The target was UPF0102 protein HUU40_21825, from a candidate division KSB1 bacterium.

Target sequence: MSQTTNKLGSWGEQRAAEHLEKLGYTIIARNFRHGHGEIDLVADDNGTLVFVEVKTQSSEAMGEAFNWVTRRKQRQIGRVALAYLTANQIENRDCRFDVIAVAHREDEVEIKHIPNAFWL

Starting binder sequence: SEEERYEARMALKMFLLEDAVAENNVKTIRVTVHHMRRAVRGPEDMDEAVESASEVIAKLNKESREELIKYLEREAKKSEFFRKLLKLVKKNS

All structures and binding outcomes here were predicted by a model, and experiments might show something different.

## Mutant 1: V31Q

Val31, on the binder's second helix, rested against target Leu82, Leu85 and Thr86. Replacing it with glutamine gave a far poorer predicted binder than the starting design, which remained the running best. The mutant could not be placed reliably on the target. A longer, polar side chain probably suited this spot badly, since leucine side chains offer an amide no hydrogen bonds.

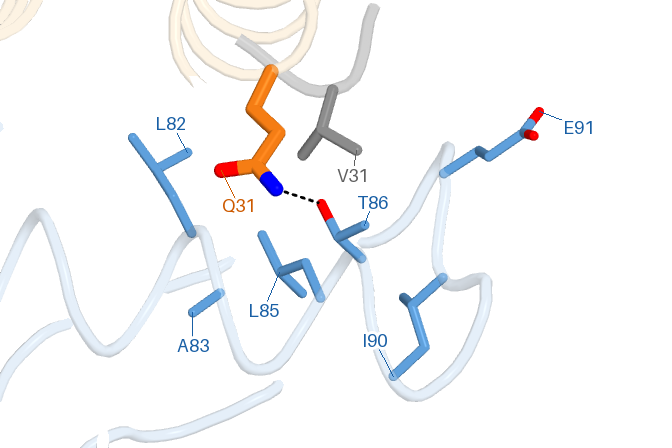
V31Q near target Leu82, Leu85 and Thr86, with the old side chain gray, the new one orange and target residues blue. In every panel, a dashed line is a polar contact in that particular model; a bond that most other predictions lack is treated as absent in the text.

## Mutant 2: T28A

Binder Thr28, also on helix 2, touched target Leu82 and hydrogen-bonded to Thr86. Alanine was predicted to improve binding, and T28A was carried forward. Ala28 kept the Leu82 contact without the hydrogen bond, while binder Lys27 settled against target Thr86. Hydrogen bonds from binder Arg37 to target Asn92 and from binder Tyr71 to target Glu91 also disappeared. The smaller side chain may have eased the fit, and alanine's preference for helices may have helped.

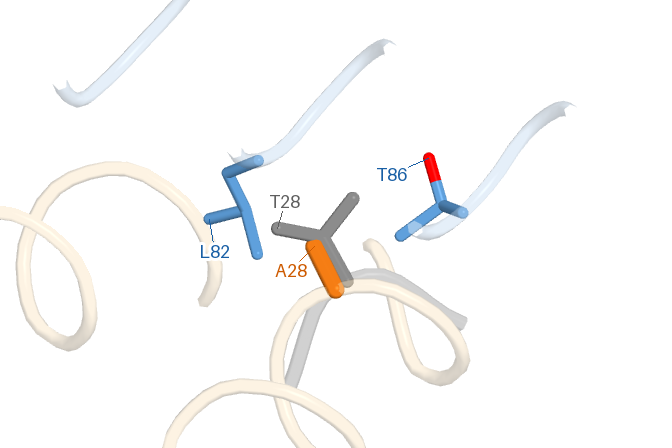
T28A beside target Leu82 and Thr86.

## Mutant 3: L12Q

On the binder's first helix, Leu12 lay against target Arg75 and Phe118. With glutamine there, the modelled interface deteriorated relative to the running best. Gln12 still met Arg75 and hydrogen-bonded to the backbone of target Gln74, but it left Phe118, and binder Lys13 and His35 no longer packed against target Leu120. The new hydrogen bond apparently did not repay the lost nonpolar contact.

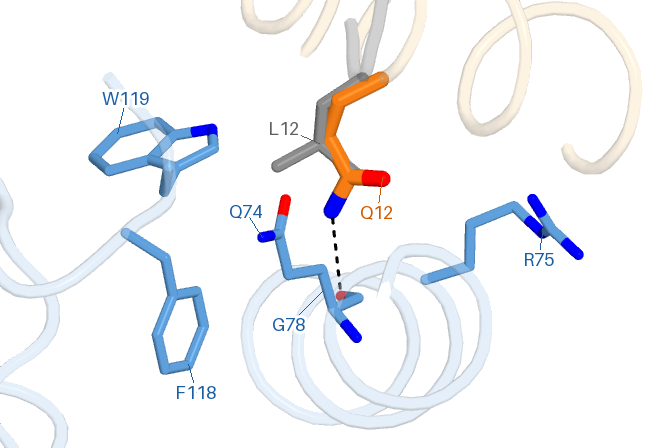
L12Q with target Gln74, Arg75 and Phe118.

## Mutant 4: A28G

This substitution removed the methyl group of binder Ala28, which touched target Leu82. Predicted binding was about the same, and alanine stayed. Gly28 only grazed target Leu82 and Thr86, suggesting that a small residue mattered more here than any packing the methyl supplied.

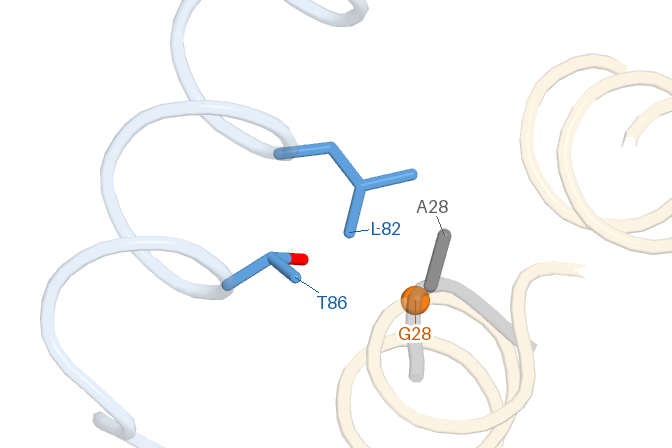
A28G beside target Leu82 and Thr86.

## Mutant 5: K13L

Lys13, on binder helix 1, leaned on target Leu120 and hydrogen-bonded to its backbone. The leucine mutant was superior by the score, so K13L joined T28A in the running best. Leu13 itself made little contact with Leu120, but binder Arg9 and Leu12 now packed against that residue, and Arg9 bonded to its backbone. The gain may therefore have come from how these neighbours settled around the end of the target chain.

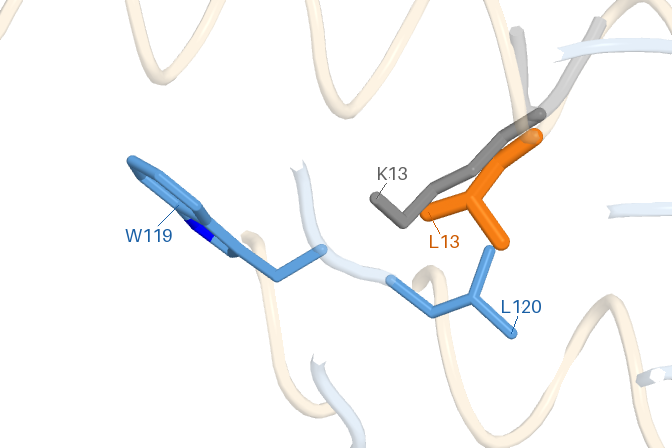
K13L near target Trp119 and Leu120.

## Mutant 6: F15L

Binder Phe15, on helix 1, spanned target Arg75 and Arg79. Leucine was predicted to diminish binding sharply and was not kept. Leu15 reached only Arg75, while binder Leu12 lost target Phe118 and binder His35 lost target Leu120. A flat aromatic ring can lie along arginine side chains and attract their positive charge, and leucine probably lacked both the reach and that attraction.

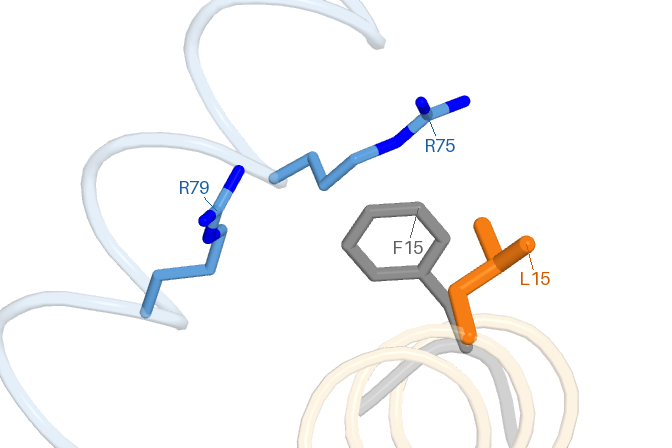
F15L with target Arg75 and Arg79.

## Mutant 7: F15E

Glutamate next replaced the same binder phenylalanine against target Arg75 and Arg79. The result was a poorer predicted binder than the running best. Glu15 touched Arg75 and formed a salt bridge with target Arg71, and binder Asp19 gained one with Arg75, but position 15 again lost Arg79. Charge pairing on this basic patch may explain why glutamate cost less than leucine, though it did not make up for the ring.

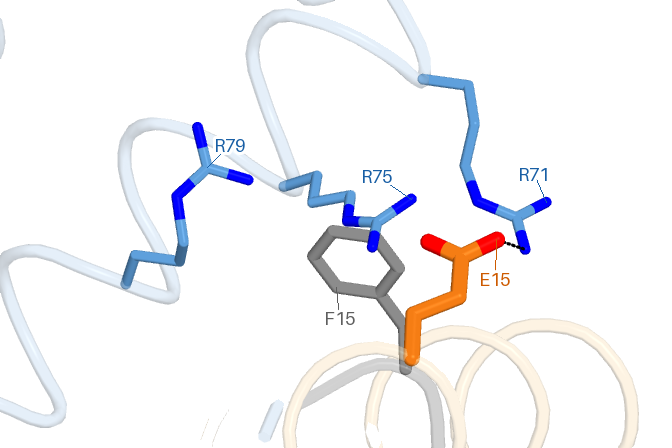
F15E with target Arg71, Arg75 and Arg79.

## Mutant 8: T32W

Thr32, on binder helix 2, made only glancing contact with target Leu82. The tryptophan mutant was far inferior by the score, leaving the running best unchanged. No dependable bound arrangement emerged. Threonine's light contact probably did not mean there was room for a bulky double ring between the helices.

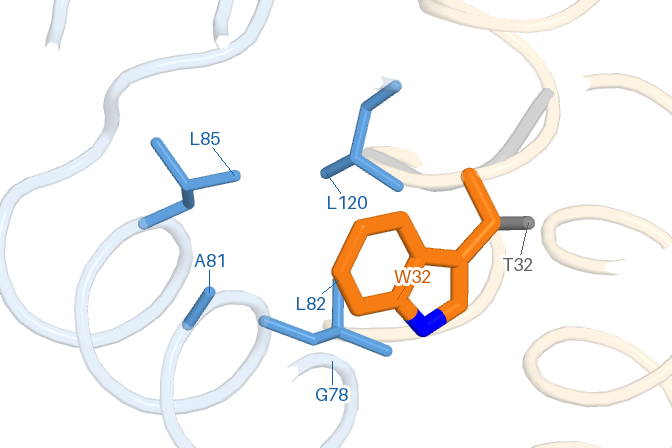
T32W laid onto the earlier design's pose, near target Gly78, Ala81, Leu82 and Leu85.

## Mutant 9: D19Y

Binder Asp19, on helix 1, formed a salt bridge with target Arg79. Tyrosine left predicted binding essentially unchanged, and aspartate was retained. Tyr19 lay against Arg79 and hydrogen-bonded to the target's His34. These contacts seemed to compensate for the salt bridge, so a negative charge was apparently not the only way to engage this arginine.

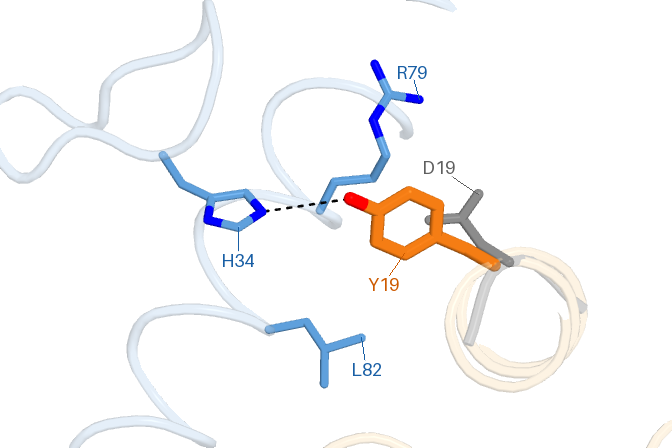
D19Y with target His34, Arg79 and Leu82.

## Mutant 10: D19N

Here binder Asp19, the salt-bridge partner of target Arg79, became a neutral residue of similar shape. The substitution was predicted to impair binding severely and was dropped. Asn19 scarcely reached Arg79, and binder Arg38 moved its hydrogen bond with target Asn92 to that residue's backbone. Asparagine probably gave up the charge attraction without supplying the broad packing surface that tyrosine had offered.

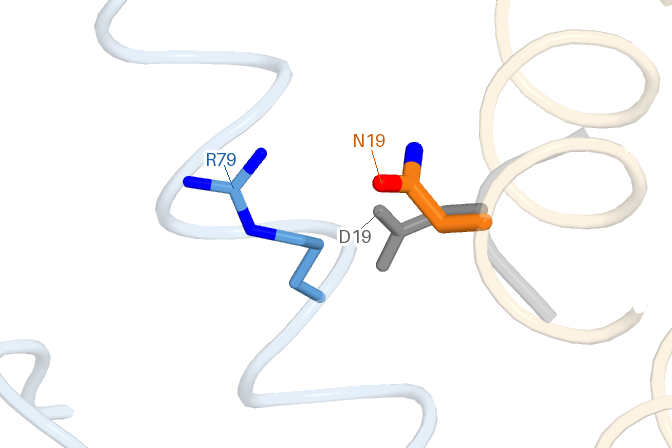
D19N beside target Arg79.

## Mutant 11: L12D

In the running best, binder Leu12 contacted target Arg75, Phe118 and Leu120. Aspartate made a much poorer predicted binder, so leucine stayed. The model found no trustworthy placement for this mutant. Despite the nearby arginine, pressing a short, charged side chain against two hydrophobic residues was likely costly, since a carboxylate gives up its surrounding water reluctantly.

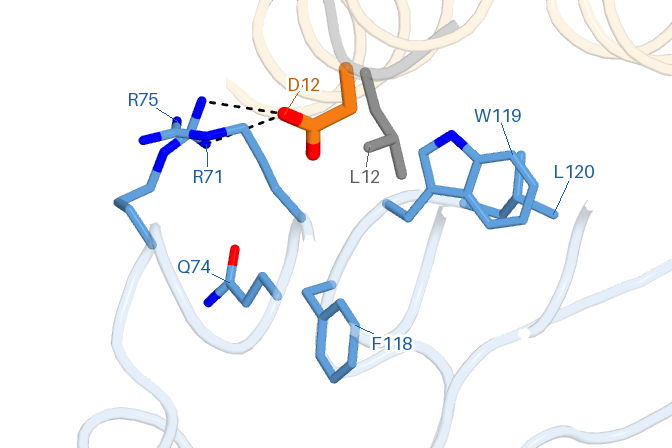
L12D among target Arg75, Phe118, Trp119 and Leu120.

## Mutant 12: T32Y

Tyrosine took the place of binder Thr32, which just brushed target Leu82. The modelled interface deteriorated badly, and the substitution was discarded. As with tryptophan, the binder's position was too uncertain for contacts to be read. The shared result for two aromatic residues pointed to a size limit at this position.

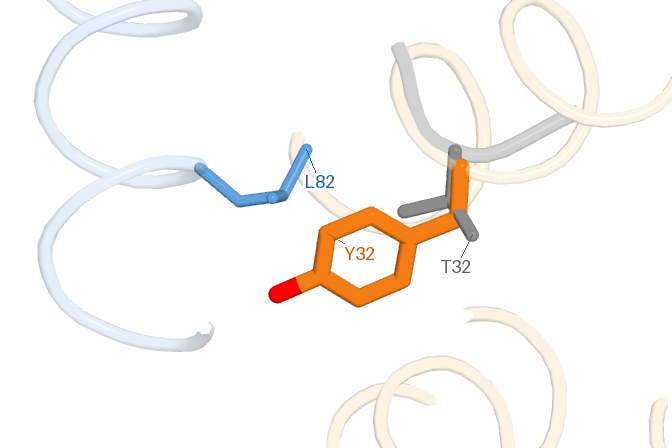
T32Y beside target Leu82.

## Mutant 13: V31W

Binder Val31 sat on target Leu82 and Leu85 in the running best. Tryptophan was predicted to diminish binding greatly, and valine remained. There was no reliable model of the complex. A largely nonpolar side chain was evidently not sufficient here, and the indole was probably too big to let helix 2 seat against the target.

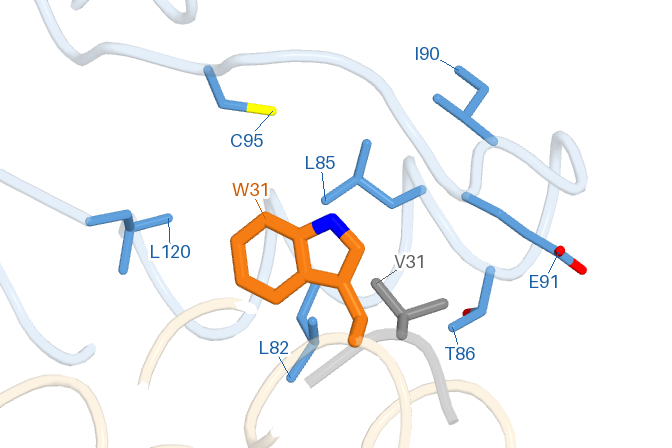
V31W among target Leu82, Leu85, Ile90 and Cys95.

## Mutant 14: V31F

Phenylalanine was then substituted for binder Val31, opposite target Leu82 and Leu85. By the score, this mutant was far inferior to the running best. Phe31 kept only Leu85. Binder Leu12 also lost target Leu120, binder His34 lost target Glu91, and binder Arg37 lost a hydrogen bond to target Asn92 that was present in the running best. Such scattered losses suggested that the ring nudged the binder out of position.

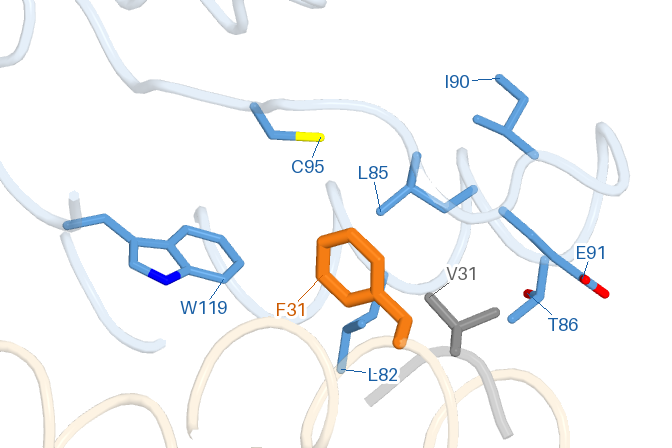
V31F among target Leu82, Leu85, Thr86 and Glu91.

## Mutant 15: L16D

Leu16, on binder helix 1, covered target Gly78 and Arg79. With aspartate, the design was a far poorer predicted binder, and it was set aside. Its bound position could not be established with confidence. Glycine leaves a shallow hollow on a helix that leucine can fill, whereas aspartate would probably have filled it poorly and buried a charge, even with Arg79 close by.

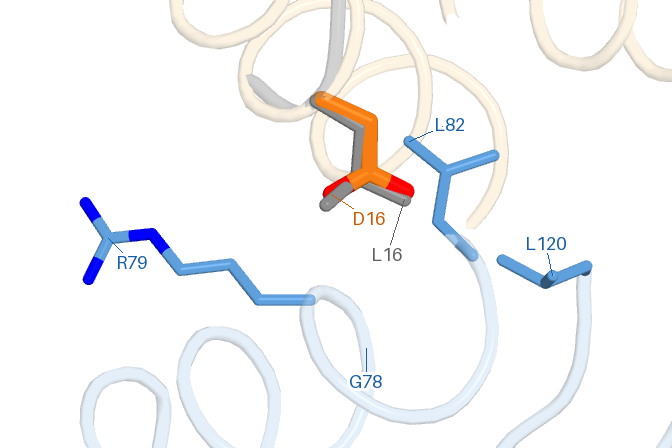
L16D laid onto the earlier design's pose, with target Gly78, Arg79, Leu82 and Leu120.

## Mutant 16: A28W

Binder Ala28, which rested on target Leu82, was changed to tryptophan. This was predicted to impair binding heavily, and alanine was kept. Trp28 reached the target's His34, Leu82, Ala83 and Thr86, yet binder Leu12 lost target Leu120 and the binder's own His34 lost target Glu91. The ring may have acted as a wedge, gaining local contact at the expense of the fit elsewhere.

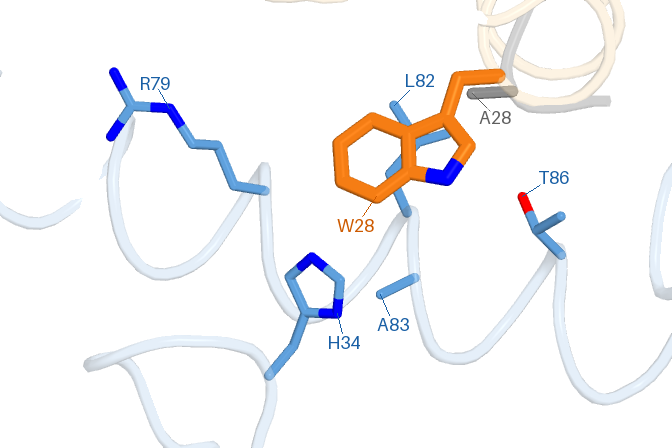
A28W with target His34, Leu82, Ala83 and Thr86.

## Mutant 17: L12I

Binder Leu12, in contact with target Arg75, Phe118 and Leu120, was exchanged for its isomer. The modelled interface deteriorated greatly, so the running best stood. Ile12 held only Phe118, and binder His35 lost target Leu120. Because the two residues are similar in size and hydrophobicity, shape was the likely cause: isoleucine branches next to the backbone, while leucine forks farther out, where it could meet its partners.

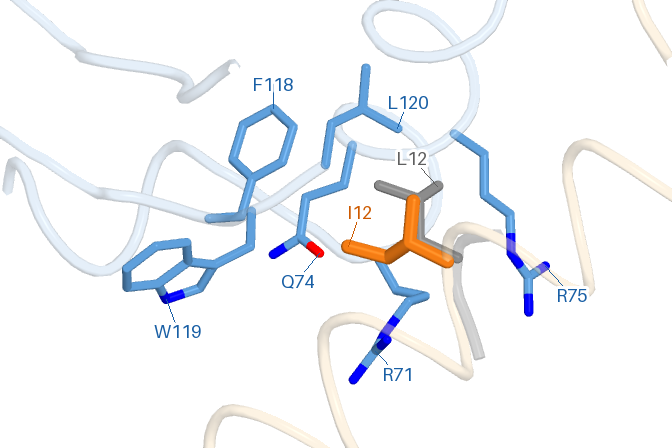
L12I among target Arg75, Phe118, Trp119 and Leu120.

## Mutant 18: T32V

This substitution swapped a hydroxyl for a methyl on binder Thr32, which only skimmed target Leu82. Valine was predicted to boost binding and entered the running best alongside T28A and K13L. Val32 packed against Leu82, with no contacts gained or lost elsewhere. It probably gave the leucine a fully nonpolar partner without the bulk of tryptophan or tyrosine.

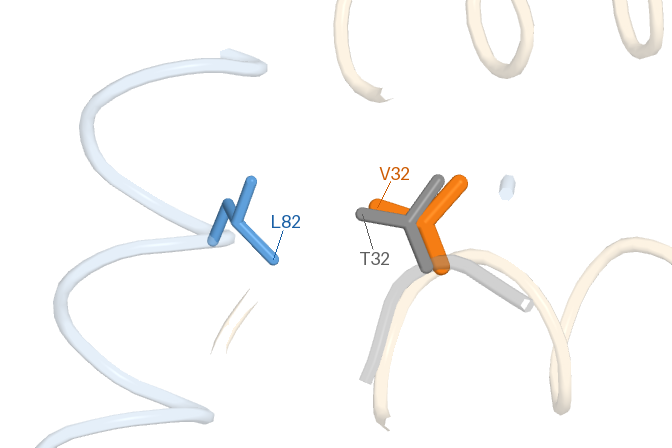
T32V beside target Leu82.

## Mutant 19: R9P

Arg9, on binder helix 1, lay against target Trp119 and Leu120 and hydrogen-bonded to the Leu120 backbone. The proline mutant was inferior by the score and was not adopted. Pro9 kept the packing but lost the hydrogen bond. Binder Arg5 moved from target Trp119 to Trp68, and binder Glu7 picked up target Gln74 and Arg75, while binder Arg37 and Tyr71 lost their bonds to target Asn92 and Glu91, respectively. Proline may have distorted the start of the helix, adding to the cost of the missing bond.

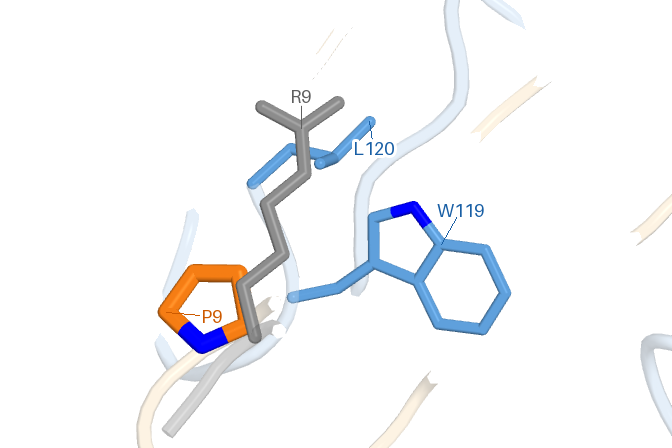
R9P with target Trp119 and Leu120.

## The resulting design

The overall best was mutant 18, K13L/T28A/T32V, a far better predicted binder than the starting design, with a confidently modelled interface.

Final binder sequence: SEEERYEARMALLMFLLEDAVAENNVKAIRVVVHHMRRAVRGPEDMDEAVESASEVIAKLNKESREELIKYLEREAKKSEFFRKLLKLVKKNS

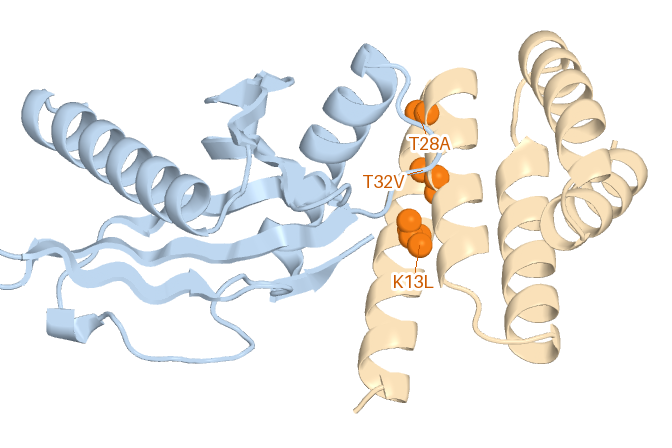
The whole final complex, with the target pale blue, the binder pale orange and the K13L/T28A/T32V side chains as orange spheres.

## What the predictions favored

Against target Leu82 and Leu85, the predictions favored compact, nonpolar side chains on binder helix 2: alanine at 28, with glycine about equal, and valine at 31 and 32. Every aromatic residue tried at these positions was heavily penalized, as was glutamine at 31.

On binder helix 1, they favored Leu12 against target Arg75, Phe118 and Leu120, Leu13 beside target Leu120, and Leu16 over target Gly78 and Arg79. Arginine at 9, bonded to the target's Leu120 backbone, was preferred to proline. Target Arg75 and Arg79 were best served by phenylalanine at binder position 15, with aspartate or tyrosine at 19 engaging Arg79 through charge or packing.

Binder Arg30, His34, Arg37, Arg38 and Tyr71 formed a polar rim along target Glu91, Asn92 and Asp94. Binder His35 met target Cys95 and Leu120, and binder Arg5 met target Trp119. None of these positions was varied, so their preferences remained untested.

Overall, the predictions favored a closely fitted hydrophobic core, and extra hydrogen bonds or local contacts did not reliably help. Besides bulk on helix 2, they argued against aspartate at 12 or 16, glutamine at 12, glutamate at 15, and the seemingly conservative substitutions L12I, F15L and D19N.